# A nanobody on the helical face of a phosphopantetheine-binding protein

The surface covered by this nanobody was largely helical, a stretch of nonpolar side chains interrupted by a histidine and a few other polar groups, and bordered by loops bearing arginines. It belonged to a phosphopantetheine-binding protein from Burkholderiaceae. All structures and binding outcomes described here were computed, not measured.

Target sequence: MKAAIRTILSEVARLDVPVESLDDQADLYAAGLSSLATVHVMLAMENTLGIEIPDRLLTRQLFRSISSLAAAAEQIKQEQEAA

Starting nanobody: EVQLLESGGGEVQPGGSLRLSCAASGFTFNDYVMSWYRQAPGKQREWVSTIDDRGLAAYAESVKGRFTISRDNAKNTLYLQMSSLRAEDTAVYYCAALGLVPGPDDPDILKLVEYWGQGTLVTVKP

Backbone model:
Amino acid sequence: MKAAIRTILSEVARLDVPVESLDDQADLYAAGLSSLATVHVMLAMENTLGIEIPDRLLTRQLFRSISSLAAAAEQIKQEQEAA
Amino acid sequence: EVQLLESGGGEVQPGGSLRLSCAASGFTFNDYVMSWYRQAPGKQREWVSTIDDRGLAAYAESVKGRFTISRDNAKNTLYLQMSSLRAEDTAVYYCAALGLVPGPDDPDILKLVEYWGQGTLVTVKP
Repeated sequence: MKAAIRTILSEVARLDVPVESLDDQADLYAAGLSSLATVHVMLAMENTLGIEIPDRLLTRQLFRSISSLAAAAEQIKQEQEAA
Repeated sequence: EVQLLESGGGEVQPGGSLRLSCAASGFTFNDYVMSWYRQAPGKQREWVSTIDDRGLAAYAESVKGRFTISRDNAKNTLYLQMSSLRAEDTAVYYCAALGLVPGPDDPDILKLVEYWGQGTLVTVKP
């Protein structure tokens, strides 16, 4: 999951630093993630991972780190499979 | 009133090209990520391409190398240049504008704002 998130961020997030220089808990907003880039990241996650992010998970905390994005994506996939 | 009006659809031979346009009004075009989606008969709507406010584009694998998304922020217009068209590209193509804004009650809870056009039909003949 985290490798897929890193690929998405490298393609669409417009970070100020290379994604490979960030650890999994690094603050993405501090690394240059803009509010508009969060939209592009959300769409890339949904379309690449085949998920629909529910409104309850659309928070600033969702986009804070590679770990928060990956954890949310894993949770959503598990919920879609149990449905 | 928000409007997204697609145009440029039509019938084309395999290997042909079309250019779709989407004229936007009623919102601040530069504040939104713009996307194209498509829906073929009997299928679910499928993401095609997305472009941010400064021209960074992403594409579905099925269209990479054949389609080019672009936007003209001065004209409030989104474009999709389609080349090397195939029968599987036959669909209604939709323009969409998407944003995430702070919620009214808690700014840490984000609200998805999305606007959709009515679509333009692209038919690639056998």

Residues are numbered sequentially along each chain, not by an antibody scheme. In the starting model, all three binding loops (CDR1, CDR2 and CDR3) reached the target, and the nanobody's framework residue Trp47 rested against target Asn47. Each trial made one mutation in the best design so far and was judged against that design.

## CDR1 and CDR2, from target Leu36 to Arg14

The first trial, N30F, replaced a CDR1 asparagine that only grazed target Leu36. It was expected to make little difference, and the starting design was retained. The phenylalanine found no lasting contact, which suggested that it lay too far out to bury its ring against the target.

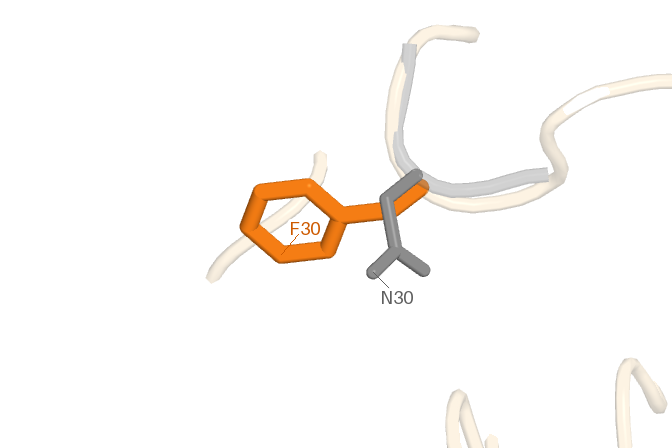
Close-up of N30F, with the old side chain in gray and the new one in orange; target residues, blue in these close-ups, were too distant to be drawn here. In every panel, a dashed line is a polar contact in that particular model; some don't hold up in repeat predictions, and the text doesn't count them.

V33Y changed a CDR1 valine that sat against target Leu36 and Val39. This mutation was expected to hurt badly and was dropped. The variant could not be placed on the target with confidence, so its contacts were unknown. A likely explanation was that the helix left room for a small branched side chain but not for a phenol ring.

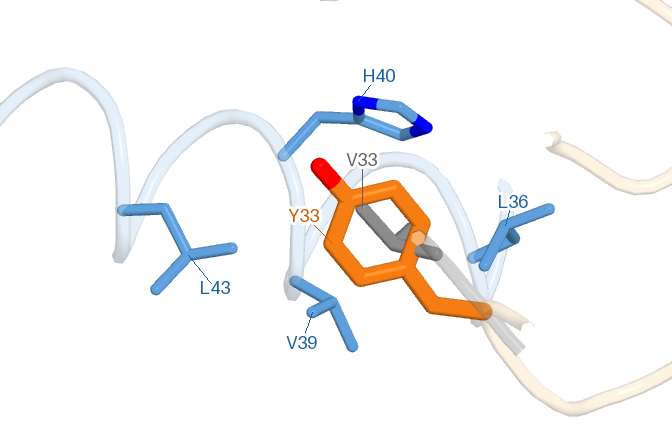
V33Y beside target Leu36, Val39, His40 and Leu43.

In CDR2, L56Y altered a leucine lying against target Val12 and Arg14. The change was expected to hurt, and leucine stayed. Tyr56 still met Arg14 but no longer Val12, and elsewhere the nanobody's Leu98 came away from target Leu43. The flat, longer ring probably fitted beside Val12 less well than a branched aliphatic tip.

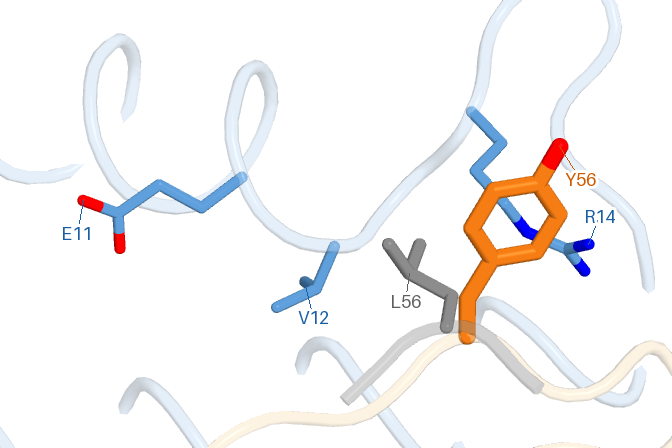
L56Y with target Glu11, Val12 and Arg14.

V33W returned to the valine that contacted target Leu36 and Val39. Tryptophan was expected to hurt severely and was not kept. No reliable binding geometry emerged. Together with the tyrosine result, this pointed to a limit on size: a nonpolar patch can reward a larger hydrophobic group only if there is space to receive it.

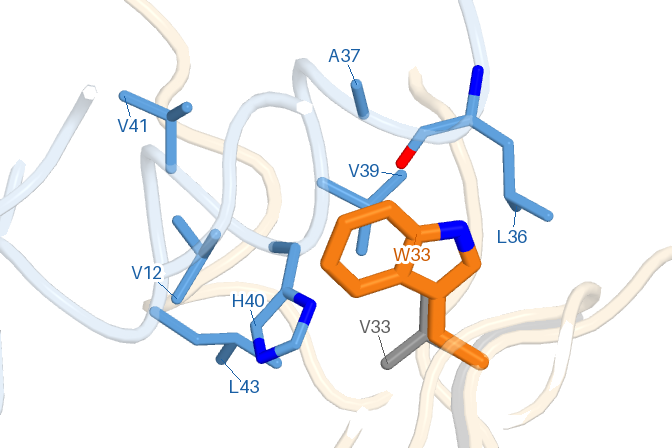
V33W laid onto the earlier design's pose, near target Val12, Leu36, Val39, His40 and Leu43.

## CDR3 on the helix and CDR2 at the rim

L100V shortened a CDR3 leucine nestled among target Thr38, Val39, Met42 and Phe63. The mutation was expected to hurt greatly, so it was set aside. The modelled complex was too uncertain to yield contacts. Valine is also nonpolar, but it is a carbon shorter and branches closer to the backbone, so it may have lacked the reach to fill this site.

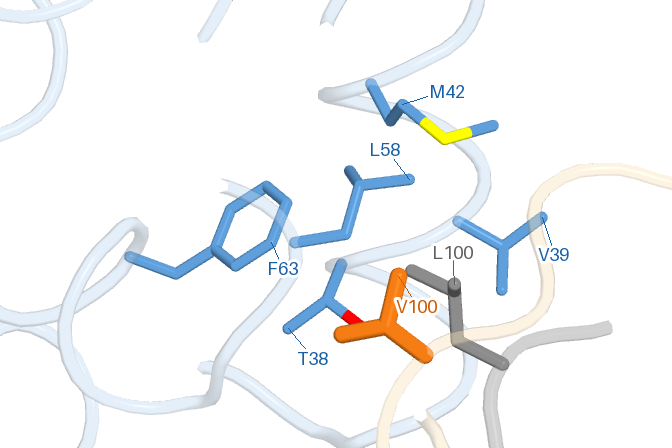
L100V among target Thr38, Val39, Met42, Leu58 and Phe63.

G55R gave a long, charged side chain to a CDR2 position in marginal contact with target Arg14. It was expected neither to help nor to hurt, and glycine remained. Arg55 stayed just as marginal, although a hydrogen bond appeared between the nanobody's Thr50 and target His40. The new arginine could presumably point into solvent, keeping its charge away from the target's.

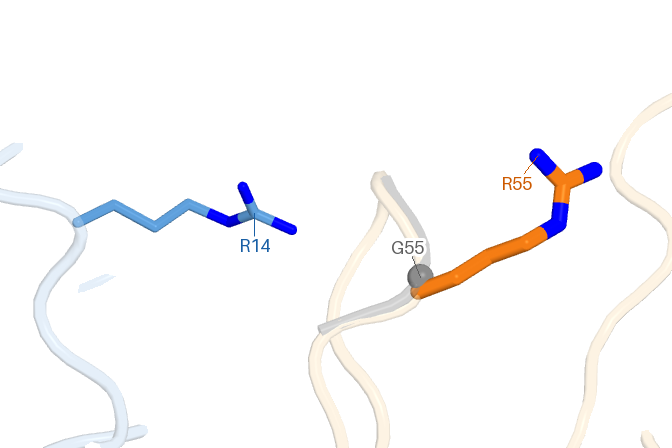
G55R next to target Arg14.

Nearby in CDR2, D53V replaced an aspartate that leaned on target Leu36. Valine was expected to hurt a great deal and was discarded. The variant had no dependable placement, and the original contact did not explain why, since valine would ordinarily suit a leucine neighbour. One possibility was that aspartate supported the CDR2 turn, as it often does in short loops.

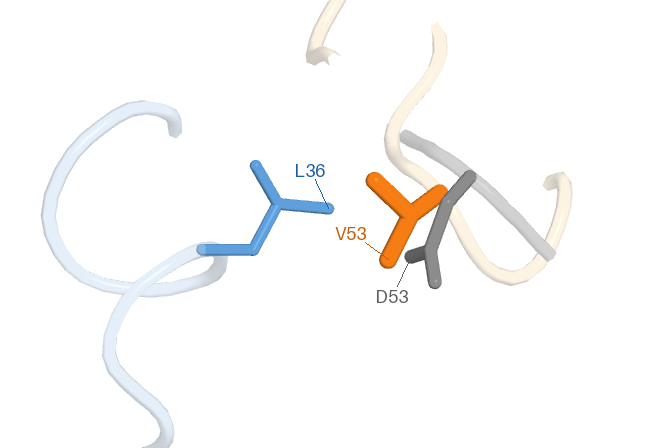
D53V laid onto the earlier design's pose, with target Leu36.

L98H put an imidazole ring where a CDR3 leucine had touched target Leu43. This was expected to hurt sharply, and the starting design stood. How the variant would sit on the target remained unresolved. Histidine's ring nitrogens need hydrogen-bond partners when removed from water, and the side chain of Leu43 could offer none, which plausibly made burial costly.

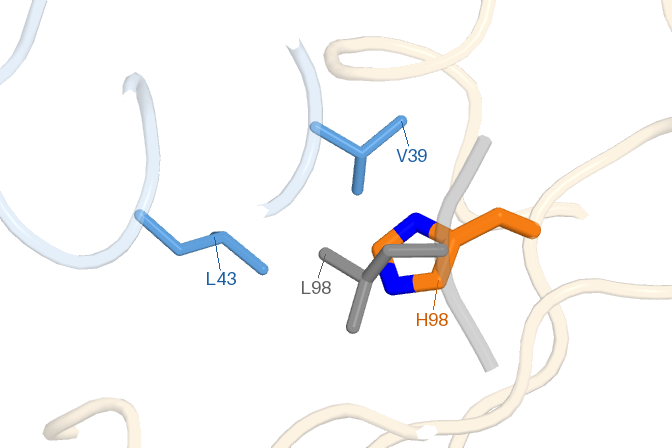
L98H facing target Val39 and Leu43.

Further along CDR3, P107Y exchanged a proline that merely brushed target Arg60. The mutation was expected to hurt heavily and was not adopted. No trustworthy model of the complex resulted. So faint a contact could hardly account for the loss; proline's restricted backbone may have shaped the loop, or the tyrosine may have been too bulky to accommodate.

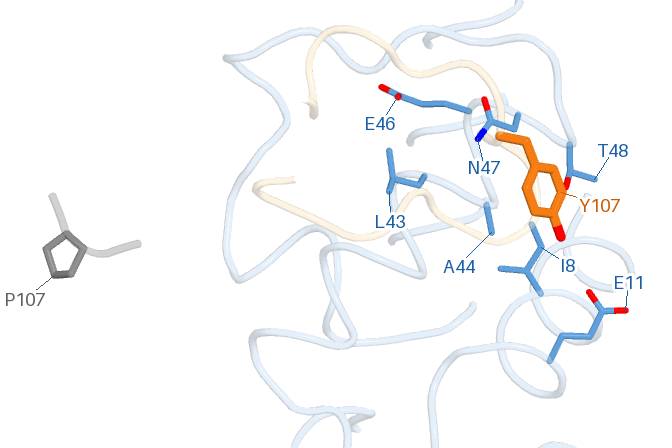
P107Y laid onto the earlier design's pose, with target residues including Glu11, Leu43, Glu46 and Asn47.

L100H revisited the leucine surrounded by target Thr38, Val39, Met42 and Phe63. Histidine was expected to hurt badly there, and Leu100 was kept. Again the nanobody could not be positioned with confidence. Since a shorter aliphatic group and a polar ring had both fared poorly, the site appeared to need leucine's shape as well as its hydrophobicity.

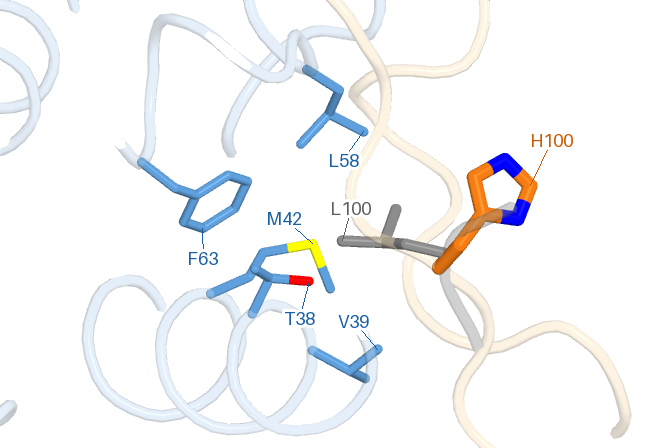
L100H laid onto the earlier design's pose, among target Thr38, Val39, Met42, Leu58 and Phe63.

## CDR2 beside target Val12 and Arg14

R54Q removed the charge from a nanobody arginine that lay against target Arg14, with the like charges close together. The mutation was expected to hurt, so arginine stayed. Gln54 made no persistent contact with the target. Arginines can stack despite their charge, particularly near an acidic group such as the nanobody's Asp52, and the lost packing may have outweighed any relief from repulsion.

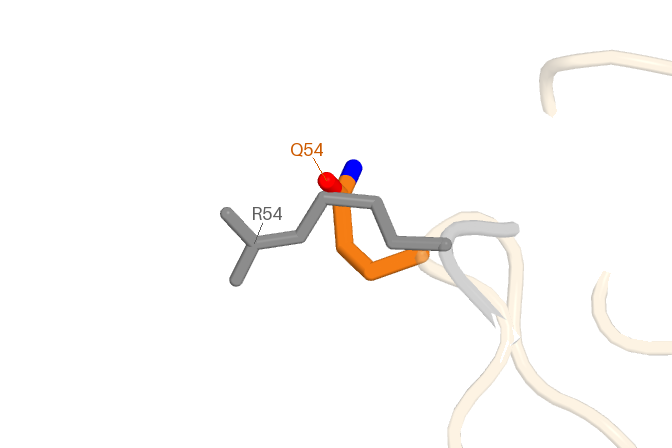
R54Q, with the old binder laid onto the new pose and no target residue close enough to be drawn.

A58M lengthened a CDR2 alanine that only just reached target Val12 and His40. Methionine was expected to help, and this variant became the best design so far. Met58 settled against target Val12 and Ala44. The nanobody's Val33 added contacts with target His40 and Leu43, while its Thr50 traded packing on His40 for a hydrogen bond. The flexible, nonpolar side chain probably filled space that alanine had left open and seated its neighbours more closely.

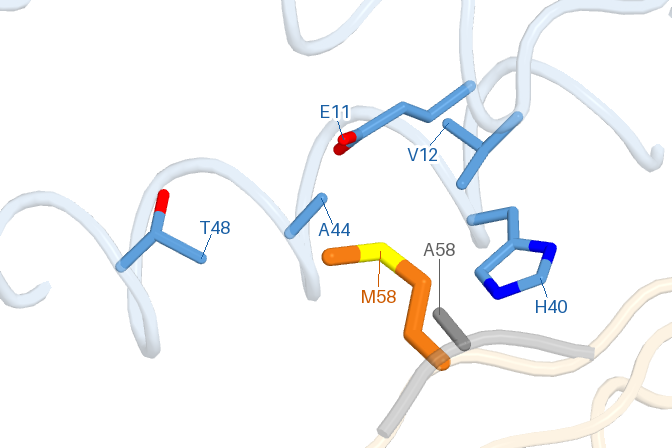
A58M with target Glu11, Val12, His40, Ala44 and Thr48.

With Met58 in place, L56N substituted an amide for the leucine covering target Val12 and Arg14. It was expected to hurt and was not carried forward. Asn56 only skimmed target Arg14 and His40. The nanobody's Asp52 gained contact with His40, but its Val33 lost that contact, and its Thr50 lost both the hydrogen bond to His40 and packing against target Leu43. Tyrosine and asparagine had each given up Val12, suggesting that this nonpolar contact was much of leucine's value.

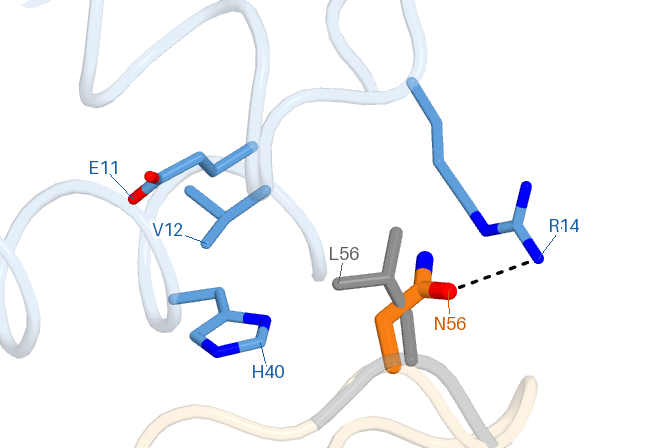
L56N near target Glu11, Val12, Arg14 and His40.

## The base and middle of CDR3

L98I moved the branch point of the nanobody leucine that rested on target Leu43. The isomer was expected to help, and it joined Met58 in the best design so far. Ile98 reached target Val39 as well as Leu43, and the nanobody's Leu100 picked up target Leu58. Its Thr50 returned to packing on target His40, giving up the hydrogen bond and its contact with Leu43. Unlike histidine, isoleucine kept the position aliphatic, and its branching apparently matched the helix better than leucine's.

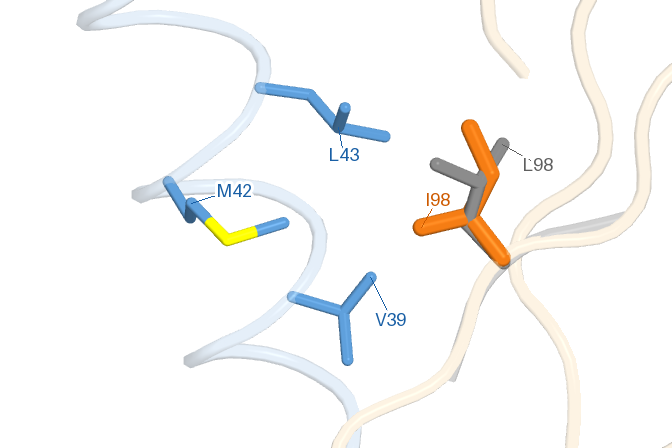
L98I against target Val39, Met42 and Leu43.

G103A added a methyl group to a CDR3 glycine that had no stable contact with the target. This mutation was expected to help and was carried forward with A58M+L98I. Ala103 made no stable contact either, although the nanobody's Thr50 regained its hydrogen bond to target His40 and its packing on Leu43. The contacts offered no clear explanation, since that bond had come and gone without tracking the outcomes. Alanine may have acted indirectly by restricting the loop's flexibility.

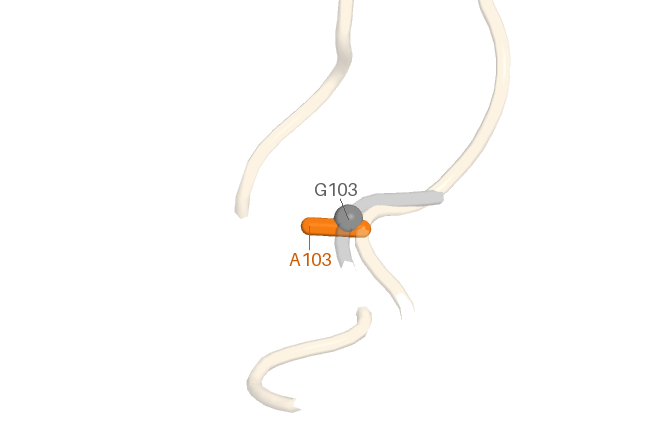
G103A, with no target residue near enough to be drawn.

## The target's loops at Arg14 and Leu58

D52K reversed the charge of the CDR2 aspartate that formed a salt bridge with target Arg14. The reversal was expected to hurt severely, and aspartate was retained. Lys52 lay against target His40, and the bridge was gone. The nanobody's Trp47 also parted from target Asn47, and its Thr50 lost the His40 hydrogen bond and the Leu43 contact. Replacing attraction with repulsion probably disturbed the fit well beyond the mutated residue.

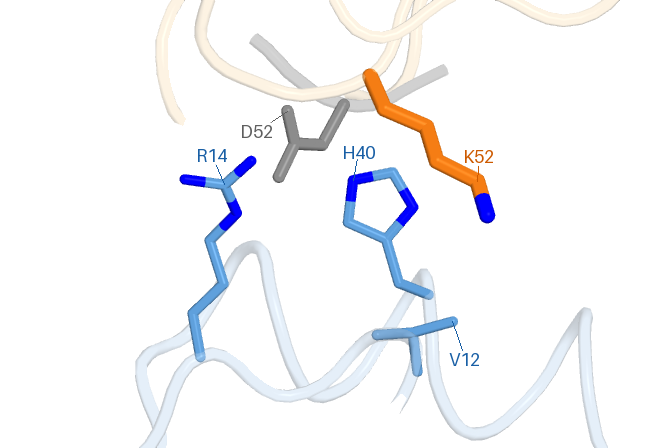
D52K with target Val12, Arg14 and His40.

L110V trimmed a CDR3 leucine that contacted target Leu58, Thr59, Arg60 and Phe63 and shared a backbone hydrogen bond with Leu58. Valine was expected to hurt greatly and was rejected. Val110 preserved the hydrogen bond and the packing on Leu58 and Thr59, but fell short of Arg60 and Phe63. The nanobody's Leu100 lost target Leu58, and its Thr50 again lost the His40 bond and the Leu43 contact. Backbone pairing alone seemed insufficient without a side chain long enough to cover the adjacent surface.

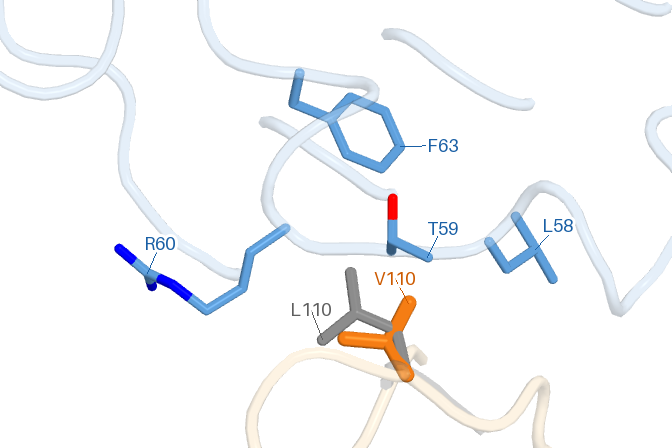
L110V beside target Leu58, Thr59, Arg60 and Phe63.

## The interface as a whole

The best design overall carried A58M+L98I+G103A and was predicted to bind far better than the starting nanobody, with a confidently modelled interface.

Final nanobody: EVQLLESGGGEVQPGGSLRLSCAASGFTFNDYVMSWYRQAPGKQREWVSTIDDRGLAMYAESVKGRFTISRDNAKNTLYLQMSSLRAEDTAVYYCAAIGLVPAPDDPDILKLVEYWGQGTLVTVKP

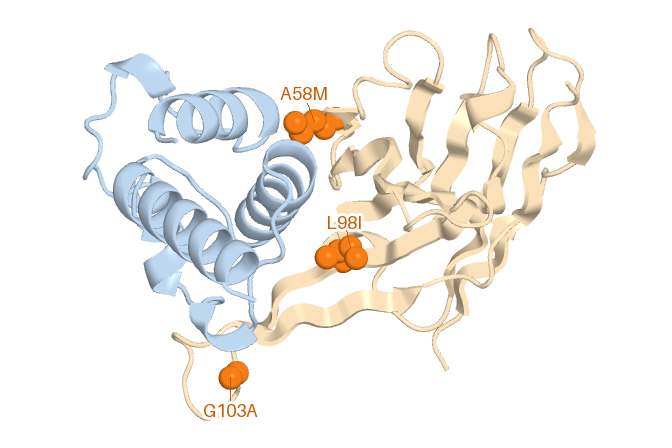
The whole final complex, with the target in pale blue, the binder in pale orange and the side chains changed by A58M+L98I+G103A as orange spheres.

The predictions favored a binder that met this target with closely fitted nonpolar side chains. Over the helix running from target Leu36 to Ala44, that meant a small valine at binder position 33, isoleucine at 98 and leucine at 100. Binder Leu56 and Met58 covered target Val12, while binder Leu110 reached target Phe63 beside a loop held by backbone hydrogen bonds from binder positions 108 and 110. Binder Trp47 and Leu112 also made contact but were never varied.

At target Arg14, the favored arrangement was an acidic residue at binder position 52 with arginine retained at 54. The predictions also favored Asp53, Ala103 and Pro107 in the binder, possibly for loop shape, whereas the larger side chains tried at its peripheral positions 30 and 55 brought nothing. They argued against aromatic bulk at 33 or 56, polar replacements at 56, 98 or 100, shortening of the leucines at 100 or 110, and a positive charge at 52.